Scientist: How does an antibody grip a β-sheet where greasy side chains lie among charged groups and backbone atoms that need hydrogen-bond partners? That is the problem at this site on small ribosomal subunit protein bS6 from Veillonellaceae.

The target sequence is: MNKYEVMFIVKVSDEEAIKSAGKLVQDTIVKNGGTVEKVDEWGRRQLAYEVKKQTEGYYFVIDFTMKPENIKELDRVIKIRESIIRHIIVKQDD

The starting antibody Fv is: VH: QVQLVQSGAEVKKPGASVKVSCKASGYTLTFDYIHWVRQAPGQGLEWMGYIRIKSGKAKYHQNFKDRVTMTRDTSISTAYMELSRLRSDDTAVYYCARWGIDPRNLEIQIYWGQGTTVTVSS VL: DIVMSQSPSSLSASVGDRVTITCKSSQSIENYQGINNYLAWYQQKPGKSPKLLIYWASTLHSGVPDRFSGSGSGTDFTLTISSLQPEDFATYYCQQHDDYVTFGQGTKLEIK

Here is the predicted structure of the unmutated complex.
Amino acid sequence: MNKYEVMFIVKVSDEEAIKSAGKLVQDTIVKNGGTVEKVDEWGRRQLAYEVKKQTEGYYFVIDFTMKPENIKELDRVIKIRESIIRHIIVKQDD
Amino acid sequence: QVQLVQSGAEVKKPGASVKVSCKASGYTLTFDYIHWVRQAPGQGLEWMGYIRIKSGKAKYHQNFKDRVTMTRDTSISTAYMELSRLRSDDTAVYYCARWGIDPRNLEIQIYWGQGTTVTVSS
Amino acid sequence: DIVMSQSPSSLSASVGDRVTITCKSSQSIENYQGINNYLAWYQQKPGKSPKLLIYWASTLHSGVPDRFSGSGSGTDFTLTISSLQPEDFATYYCQQHDDYVTFGQGTKLEIK
Repeated sequence: MNKYEVMFIVKVSDEEAIKSAGKLVQDTIVKNGGTVEKVDEWGRRQLAYEVKKQTEGYYFVIDFTMKPENIKELDRVIKIRESIIRHIIVKQDD
Repeated sequence: QVQLVQSGAEVKKPGASVKVSCKASGYTLTFDYIHWVRQAPGQGLEWMGYIRIKSGKAKYHQNFKDRVTMTRDTSISTAYMELSRLRSDDTAVYYCARWGIDPRNLEIQIYWGQGTTVTVSS
Repeated sequence: DIVMSQSPSSLSASVGDRVTITCKSSQSIENYQGINNYLAWYQQKPGKSPKLLIYWASTLHSGVPDRFSGSGSGTDFTLTISSLQPEDFATYYCQQHDDYVTFGQGTKLEIK
């Protein structure tokens, strides 16, 4: 079990769509044997430049634990979700 | 916009120590690492270790673990690498490299300093 | 340590040629969109610091010409220059990041 943080940007749309994207990421962590430690919503922010035709996005930051061998599946699920325009997964120091 | 400026060239005798500084400027990044990589004349790149700026926690390659110390001073945006008990085969160019995430677009950012030549000779 | 083996060690080619450089790792590289686990490629010219070309195995770094591309997964990775230009003379390094970082030994690219 390693400590991770995933940061991701969701297309600004209706509130239910945004929450659905946040839930997908949390559910994927749990489904893959992880534990969600903290969910921070940074909210709407302007992007430094256009990303996938968007000039703003809704930011999530999730702290979690997971086995390192399962991170590739989380990365894959996030990549294929059309409403998530950018993400990065960072391994934490312990 | 992001720049790493390293301290100047050094000439040292065997047994001495050297401390190279690496000053970072530009946009504040989320999850900042400063890596140290050296290159002996005519040779490839050799990773020495990194320091995570937020925590101050360092990780060293086993070949340097007993001789290297990496630190940082966040108040002046500067990282340091100190190598002790220098030998002639420590003659190299020493690079710092900043690896971080730009929070504005969650973009990975990797920048290298200009290098610091350290010459160890008797 | 994960060993990164580049092939070839040196290469001569003409302007306009398609150039391929390979990098093989001693262990599978877990490459995902992160700052801790990925495969990258660098260009280094004499007297200069390395310049990032590719990260996350295949993502082109901002400002790098699109004649550069990266591919591969697991243990086998490739850097391709689709049409070699005079300014592409350099040494190229692959690099993995895990708990530790390892560079390949480098590939020197020279013009005929």

Colleague: Every structure and every verdict on binding here comes from computation, not from experiment. H: and L: mark the antibody's heavy and light chains, and residues without a prefix belong to the target. Numbering runs sequentially along each chain. The best design so far is the template for each new candidate.

Scientist: What does L:Y32I do in CDR-L1?

Colleague: Predicted binding is reduced, so the starting design remains the template. L:Tyr32 lies against Ile71 and Asp75 on a helix and Ile89 on a strand. Isoleucine only grazes Ile71 and Ile89, probably lacking the reach to span that surface. Elsewhere, H:Arg52 and H:Ser55 lose their bonds to Asp93.

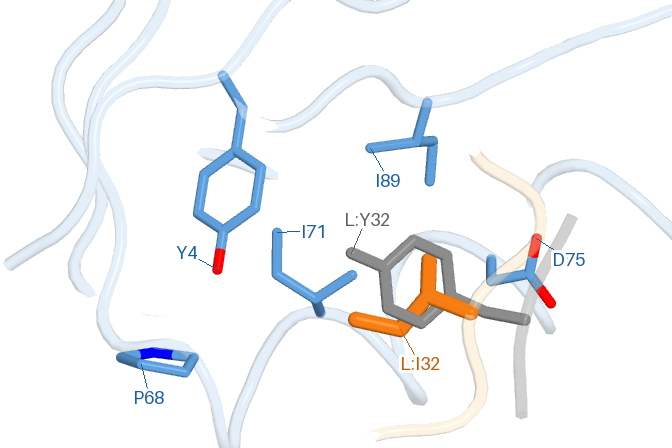
L:Y32I is shown near Ile71, Asp75 and Ile89, with the old side chain gray, the new one orange and target residues blue. Dashes in these pictures mark polar contacts in a single prediction; the description keeps to bonds found in a majority of the models.

Scientist: And L:G34S, in the same loop?

Colleague: The modelled interaction gets stronger, and this becomes the template. Glycine hardly meets Ile88 and Ile89, whereas serine hydrogen-bonds to the Ile89 backbone. That bond plausibly explains the gain, which comes even though H:Arg52 and H:Ser55 let go of Asp93 here too.

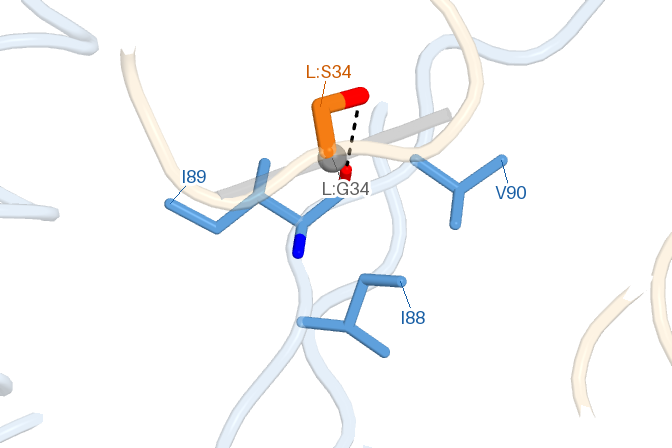
L:G34S is shown beside Ile88, Ile89 and Val90.

Scientist: How does L:Y32V fare?

Colleague: It reduces predicted binding and is dropped. Valine still touches Asp75 but gives up Ile71 and Ile89, and H:Ile108 comes off Ile88. The H:Arg52 salt bridge to Asp93 returns, apparently without making up for the lost packing.

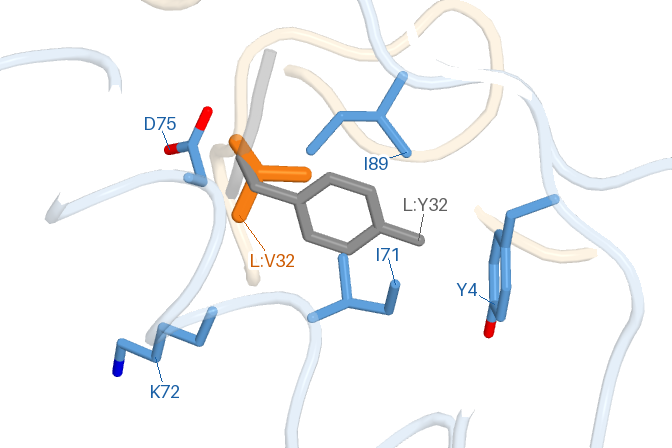
L:Y32V appears with Ile71, Asp75 and Ile89.

Scientist: What about L:Y32T?

Colleague: The modelled interaction gets weaker, so tyrosine stays. Threonine, like valine, retains only Asp75, although L:Ser34 now rests on Ile89. A hydroxyl on a short side chain seems no substitute for the broad ring.

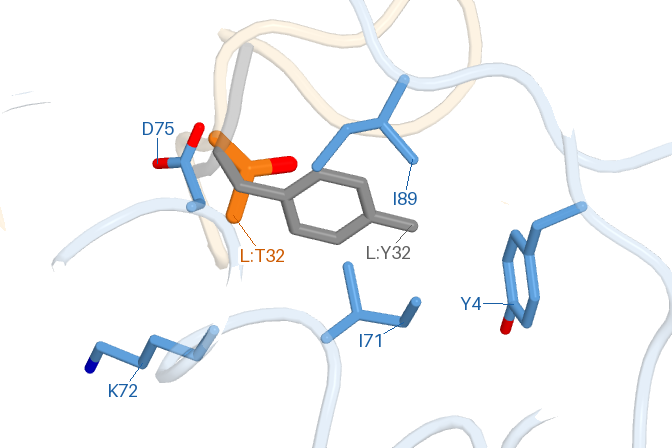
L:Y32T is drawn with Ile71, Asp75 and Ile89.

Scientist: What happens with H:F31Y in CDR-H1 plus H:R104Q in CDR-H3?

Colleague: Predicted binding is improved, and both enter the template. H:Tyr31 preserves the ring's packing against Glu5, Met7 and Val90 and adds hydrogen bonds to Glu5 and Gln92, as suits a hydroxyl at the polar rim of a greasy patch. H:Gln104 keeps arginine's contact with Ala48 and its backbone bond to Tyr59, while adding Leu47 packing and a hydrogen bond to the Gln46 backbone. Either mutation, or both, could be responsible.

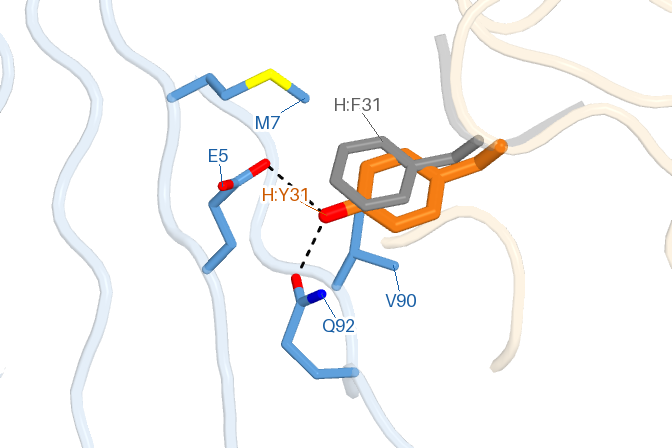
H:F31Y is shown among Glu5, Met7, Val90 and Gln92.

Scientist: And H:N105G in CDR-H3 with L:N36Y in CDR-L1?

Colleague: The modelled interaction gets far weaker, and neither is kept. H:Asn105 fits against the loop of Leu47, Ala48 and Tyr49 and hydrogen-bonds to the Ala48 backbone. Glycine retains only the bond from its own backbone to Arg86. L:Tyr36 bonds to the Ile89 backbone, where asparagine merely brushed Lys91, but L:Tyr32 loses Ile89 and L:Gln33 loses Asp75. Removing the H:Asn105 side chain is a likely cost, though the effects cannot be separated.

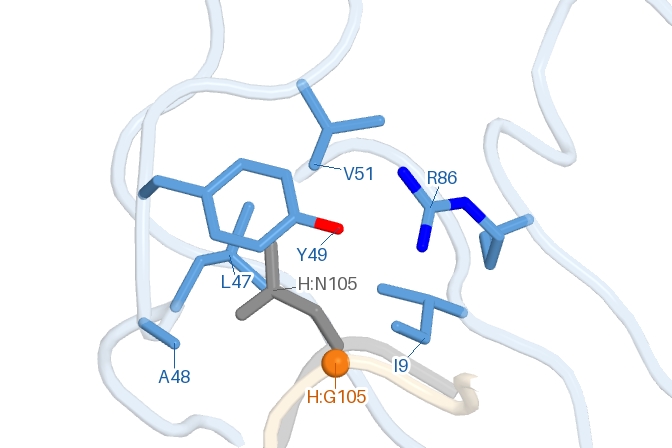
H:N105G appears with Leu47, Ala48, Tyr49 and Arg86.

Scientist: Suppose a candidate combines L:Y32A and L:I35L?

Colleague: Predicted binding is essentially unchanged, and the template stands. Alanine keeps Asp75 but loses Ile71 and Ile89. Leucine touches Val90, as isoleucine does, and gains a backbone-to-backbone hydrogen bond with Ile89. Since the other replacements of L:Tyr32 do worse, leucine may be offsetting a loss, but neither mutation is seen alone.

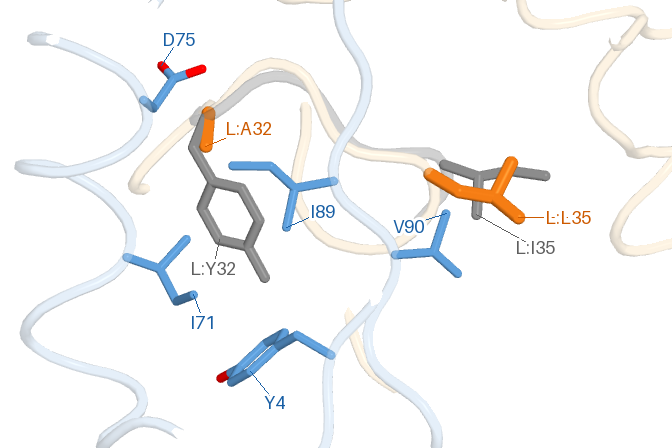
L:Y32A and L:I35L are shown with Ile71, Asp75, Ile89 and Val90.

Scientist: What does L:S34D do?

Colleague: It weakens the modelled interaction, so serine stays. In this template serine only skims Ile88 and Ile89, without its earlier hydrogen bond. Aspartate settles against Ile89, and H:Arg52 regains its salt bridge, so the contacts don't explain the result. Placing a charge beside hydrophobic residues may be the cost.

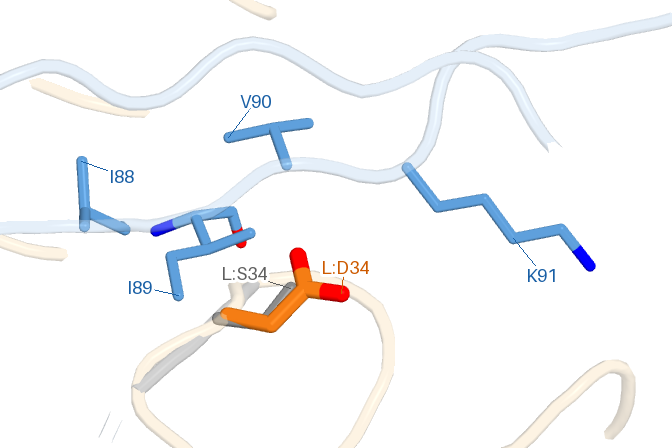
L:S34D is drawn beside Ile88, Ile89, Val90 and Lys91.

Scientist: And next door, L:I35F?

Colleague: This improves predicted binding and joins the template. Isoleucine contacts only Val90, while phenylalanine covers Ile88 as well and pairs its backbone with that of Ile89. Alternate side chains on a strand point the same way, so a ring probably suits the surface that Ile88 and Val90 form together. The gain comes despite lost packing between H:Glu107 and Tyr49.

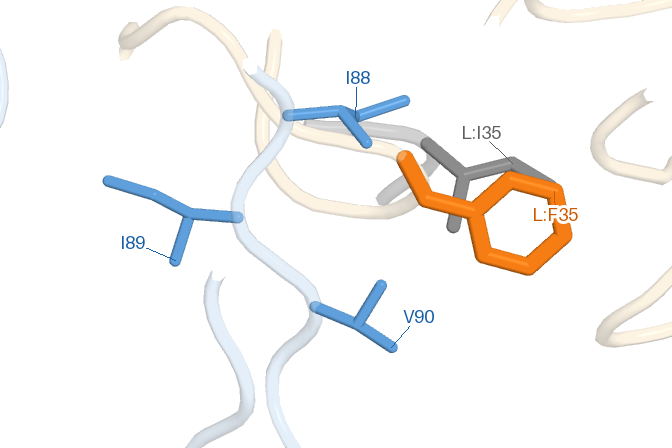
L:I35F appears alongside Ile88, Ile89 and Val90.

Scientist: What about L:W56P in CDR-L2?

Colleague: The modelled interaction holds about level, and the mutation is not adopted. Tryptophan leans on Ile88, whereas proline makes no lasting contact. H:Ile108 also leaves Ile88, and L:Gln33 loses Lys79 and its bond to the His87 backbone. The contacts don't reveal why these losses cost so little.

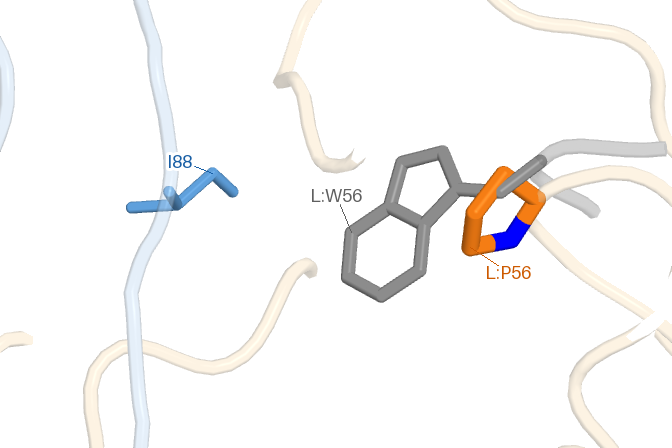
L:W56P is shown with Ile88.

Scientist: How does H:L106W in CDR-H3 do together with L:N37E in CDR-L1?

Colleague: Predicted binding is about the same, so the template is retained. H:Leu106 sits on Met7, Phe8 and Ile9, and tryptophan extends that to Trp42, Tyr59, Phe60 and Val61. L:Glu37 turns a glancing contact with Lys91 into a salt bridge, and H:Glu107 gains one with Arg86. Perhaps the cost of fitting a bulky ring or stripping water from charges cancels the added contacts.

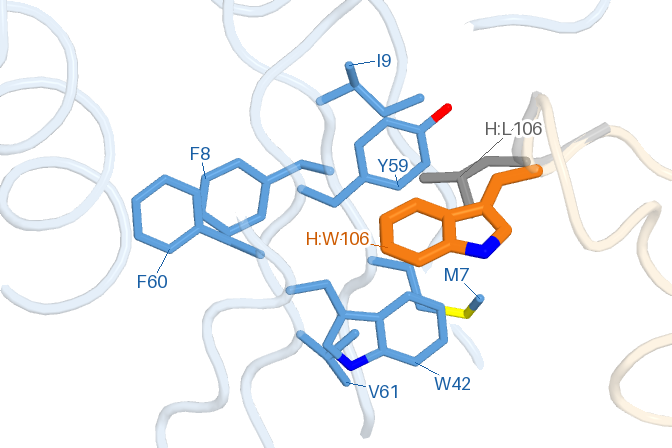
H:L106W is drawn with Met7, Phe8, Ile9, Trp42, Tyr59, Phe60 and Val61.

Scientist: And H:L106V alone?

Colleague: Predicted binding is sharply reduced, and leucine stays. Valine holds Met7 and Ile9 but loses Phe8, touching Arg86, His87 and Ile88 instead. Meanwhile H:Tyr31 loses Met7, H:Asn105 its bond to the Tyr49 backbone, and L:Tyr32 its contact with Asp75. The shorter, β-branched side chain may reseat the loop and disturb the wider interface.

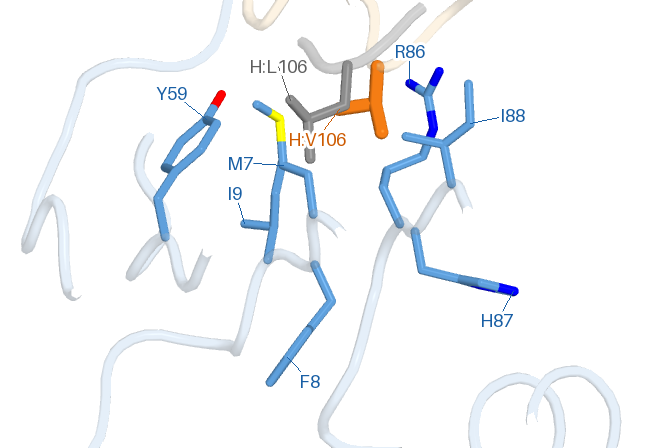
H:L106V appears among Met7, Phe8, Ile9, Arg86, His87 and Ile88.

Scientist: What comes of L:N31F in CDR-L1?

Colleague: It leaves predicted binding practically unchanged and is not carried forward. Both side chains scarcely reach Lys72, although neighbouring L:Glu30 gains contact with it. The position seems too peripheral for a ring to find much to cover.

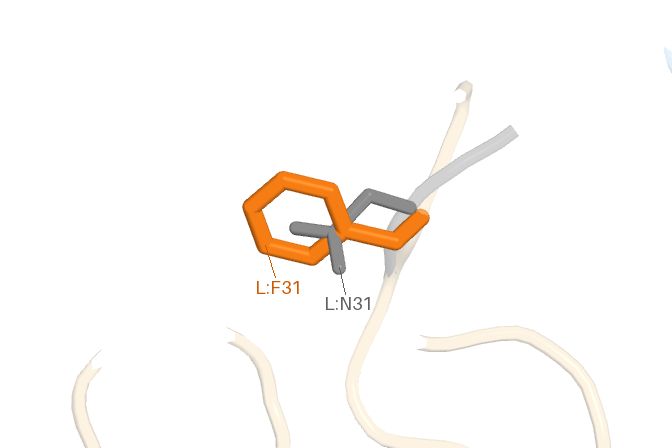
L:N31F is shown with no target residue near enough to draw.

Scientist: What about H:E107A in CDR-H3 paired with L:S34I?

Colleague: The modelled interaction gets weaker, and both are set aside. Alanine cannot make glutamate's hydrogen bond to Tyr49. L:Ile34 adds Ile71 to serine's contact with Ile89, but L:Tyr32 loses Ile89, which suggests crowding. The missing bond, the added bulk or both could be at fault.

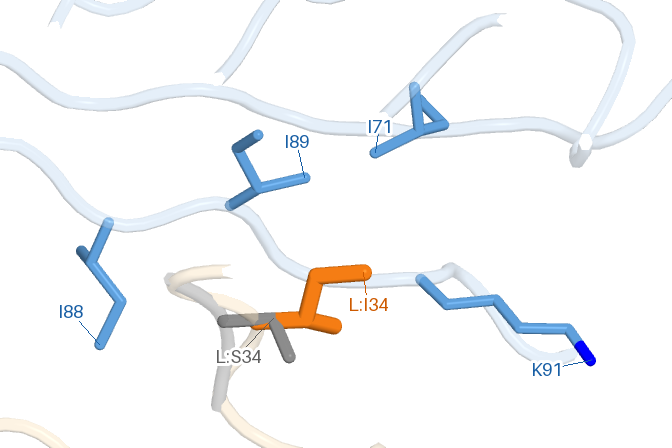
L:S34I is drawn near Ile71, Ile88, Ile89 and Lys91.

Scientist: How does H:P103M fare in CDR-H3?

Colleague: Predicted binding is reduced, so proline remains. Methionine keeps proline's contact with Trp42 and reaches Met7, but H:Ile101 loses Met7 in exchange. It may simply displace a neighbour while giving up the stiffness that proline lends the loop.

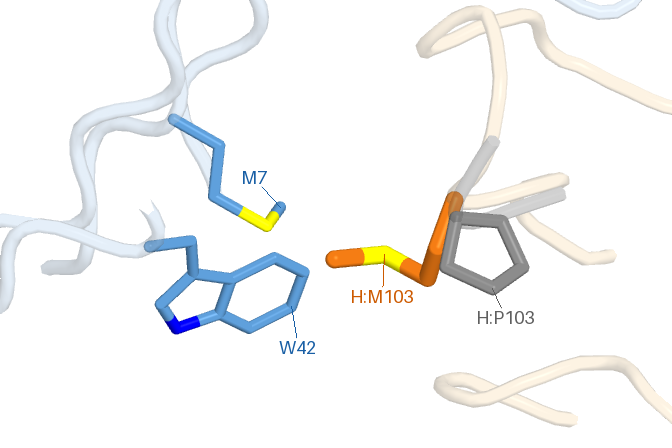
H:P103M appears with Met7 and Trp42.

Scientist: And H:N105Y with L:Q33D?

Colleague: The modelled interaction is much weaker, and the template stays. Tyrosine still touches Ala48 and Tyr49 but loses Leu47 and asparagine's hydrogen bonds to the loop backbone, while H:Gln104 comes away from Gln46 and Leu47. L:Gln33 lies against Lys79 and His87, hydrogen-bonds to His87, and uses its backbone to bond with Asp75 and Ile89. Aspartate trades all that for a bond to the Lys91 backbone. Both networks suffer together, so neither mutation takes sole blame.

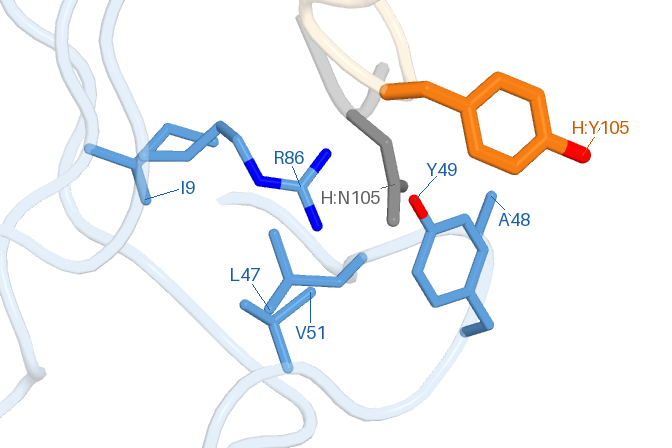
H:N105Y is shown beside Leu47, Ala48, Tyr49 and Arg86.

Scientist: Which design is best overall?

Colleague: The one carrying H:F31Y, H:R104Q, L:G34S and L:I35F. Its predicted binding is greatly improved over the start, and its interface is modelled with confidence.

Its sequence is: VH: QVQLVQSGAEVKKPGASVKVSCKASGYTLTYDYIHWVRQAPGQGLEWMGYIRIKSGKAKYHQNFKDRVTMTRDTSISTAYMELSRLRSDDTAVYYCARWGIDPQNLEIQIYWGQGTTVTVSS VL: DIVMSQSPSSLSASVGDRVTITCKSSQSIENYQSFNNYLAWYQQKPGKSPKLLIYWASTLHSGVPDRFSGSGSGTDFTLTISSLQPEDFATYYCQQHDDYVTFGQGTKLEIK

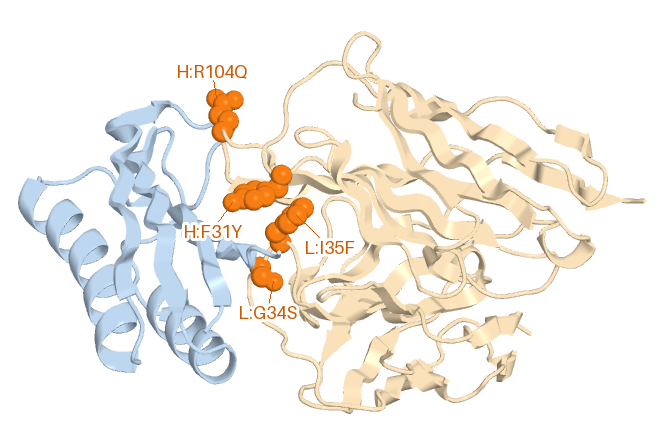
The whole final complex is shown with the target pale blue, the binder pale orange and side chains that differ from the start as orange spheres.

Scientist: So what does this target want from a binder?

Colleague: The predictions favor hydrophobic cover on the sheet, bordered by hydrogen bonds to the target's backbone. In CDR-L1, that means rings at L:Tyr32, bridging helix and strand, and at L:Phe35, over Ile88 and Val90, with small, neutral L:Ser34 between them. In CDR-H3, it means H:Pro103 against Trp42 and a side chain with the reach of H:Leu106 across Met7, Phe8 and Ile9.

On the less certain evidence of paired mutations, they also favor amides at L:Gln33, H:Gln104 and H:Asn105, a hydroxyl-bearing ring at H:Tyr31, and H:Glu107 as a partner for Tyr49. They argue against β-branched replacements for L:Tyr32, valine for H:Leu106 and aspartate for L:Ser34. Extra contacts alone do not ensure better predicted binding, so check what each new side chain costs its neighbours.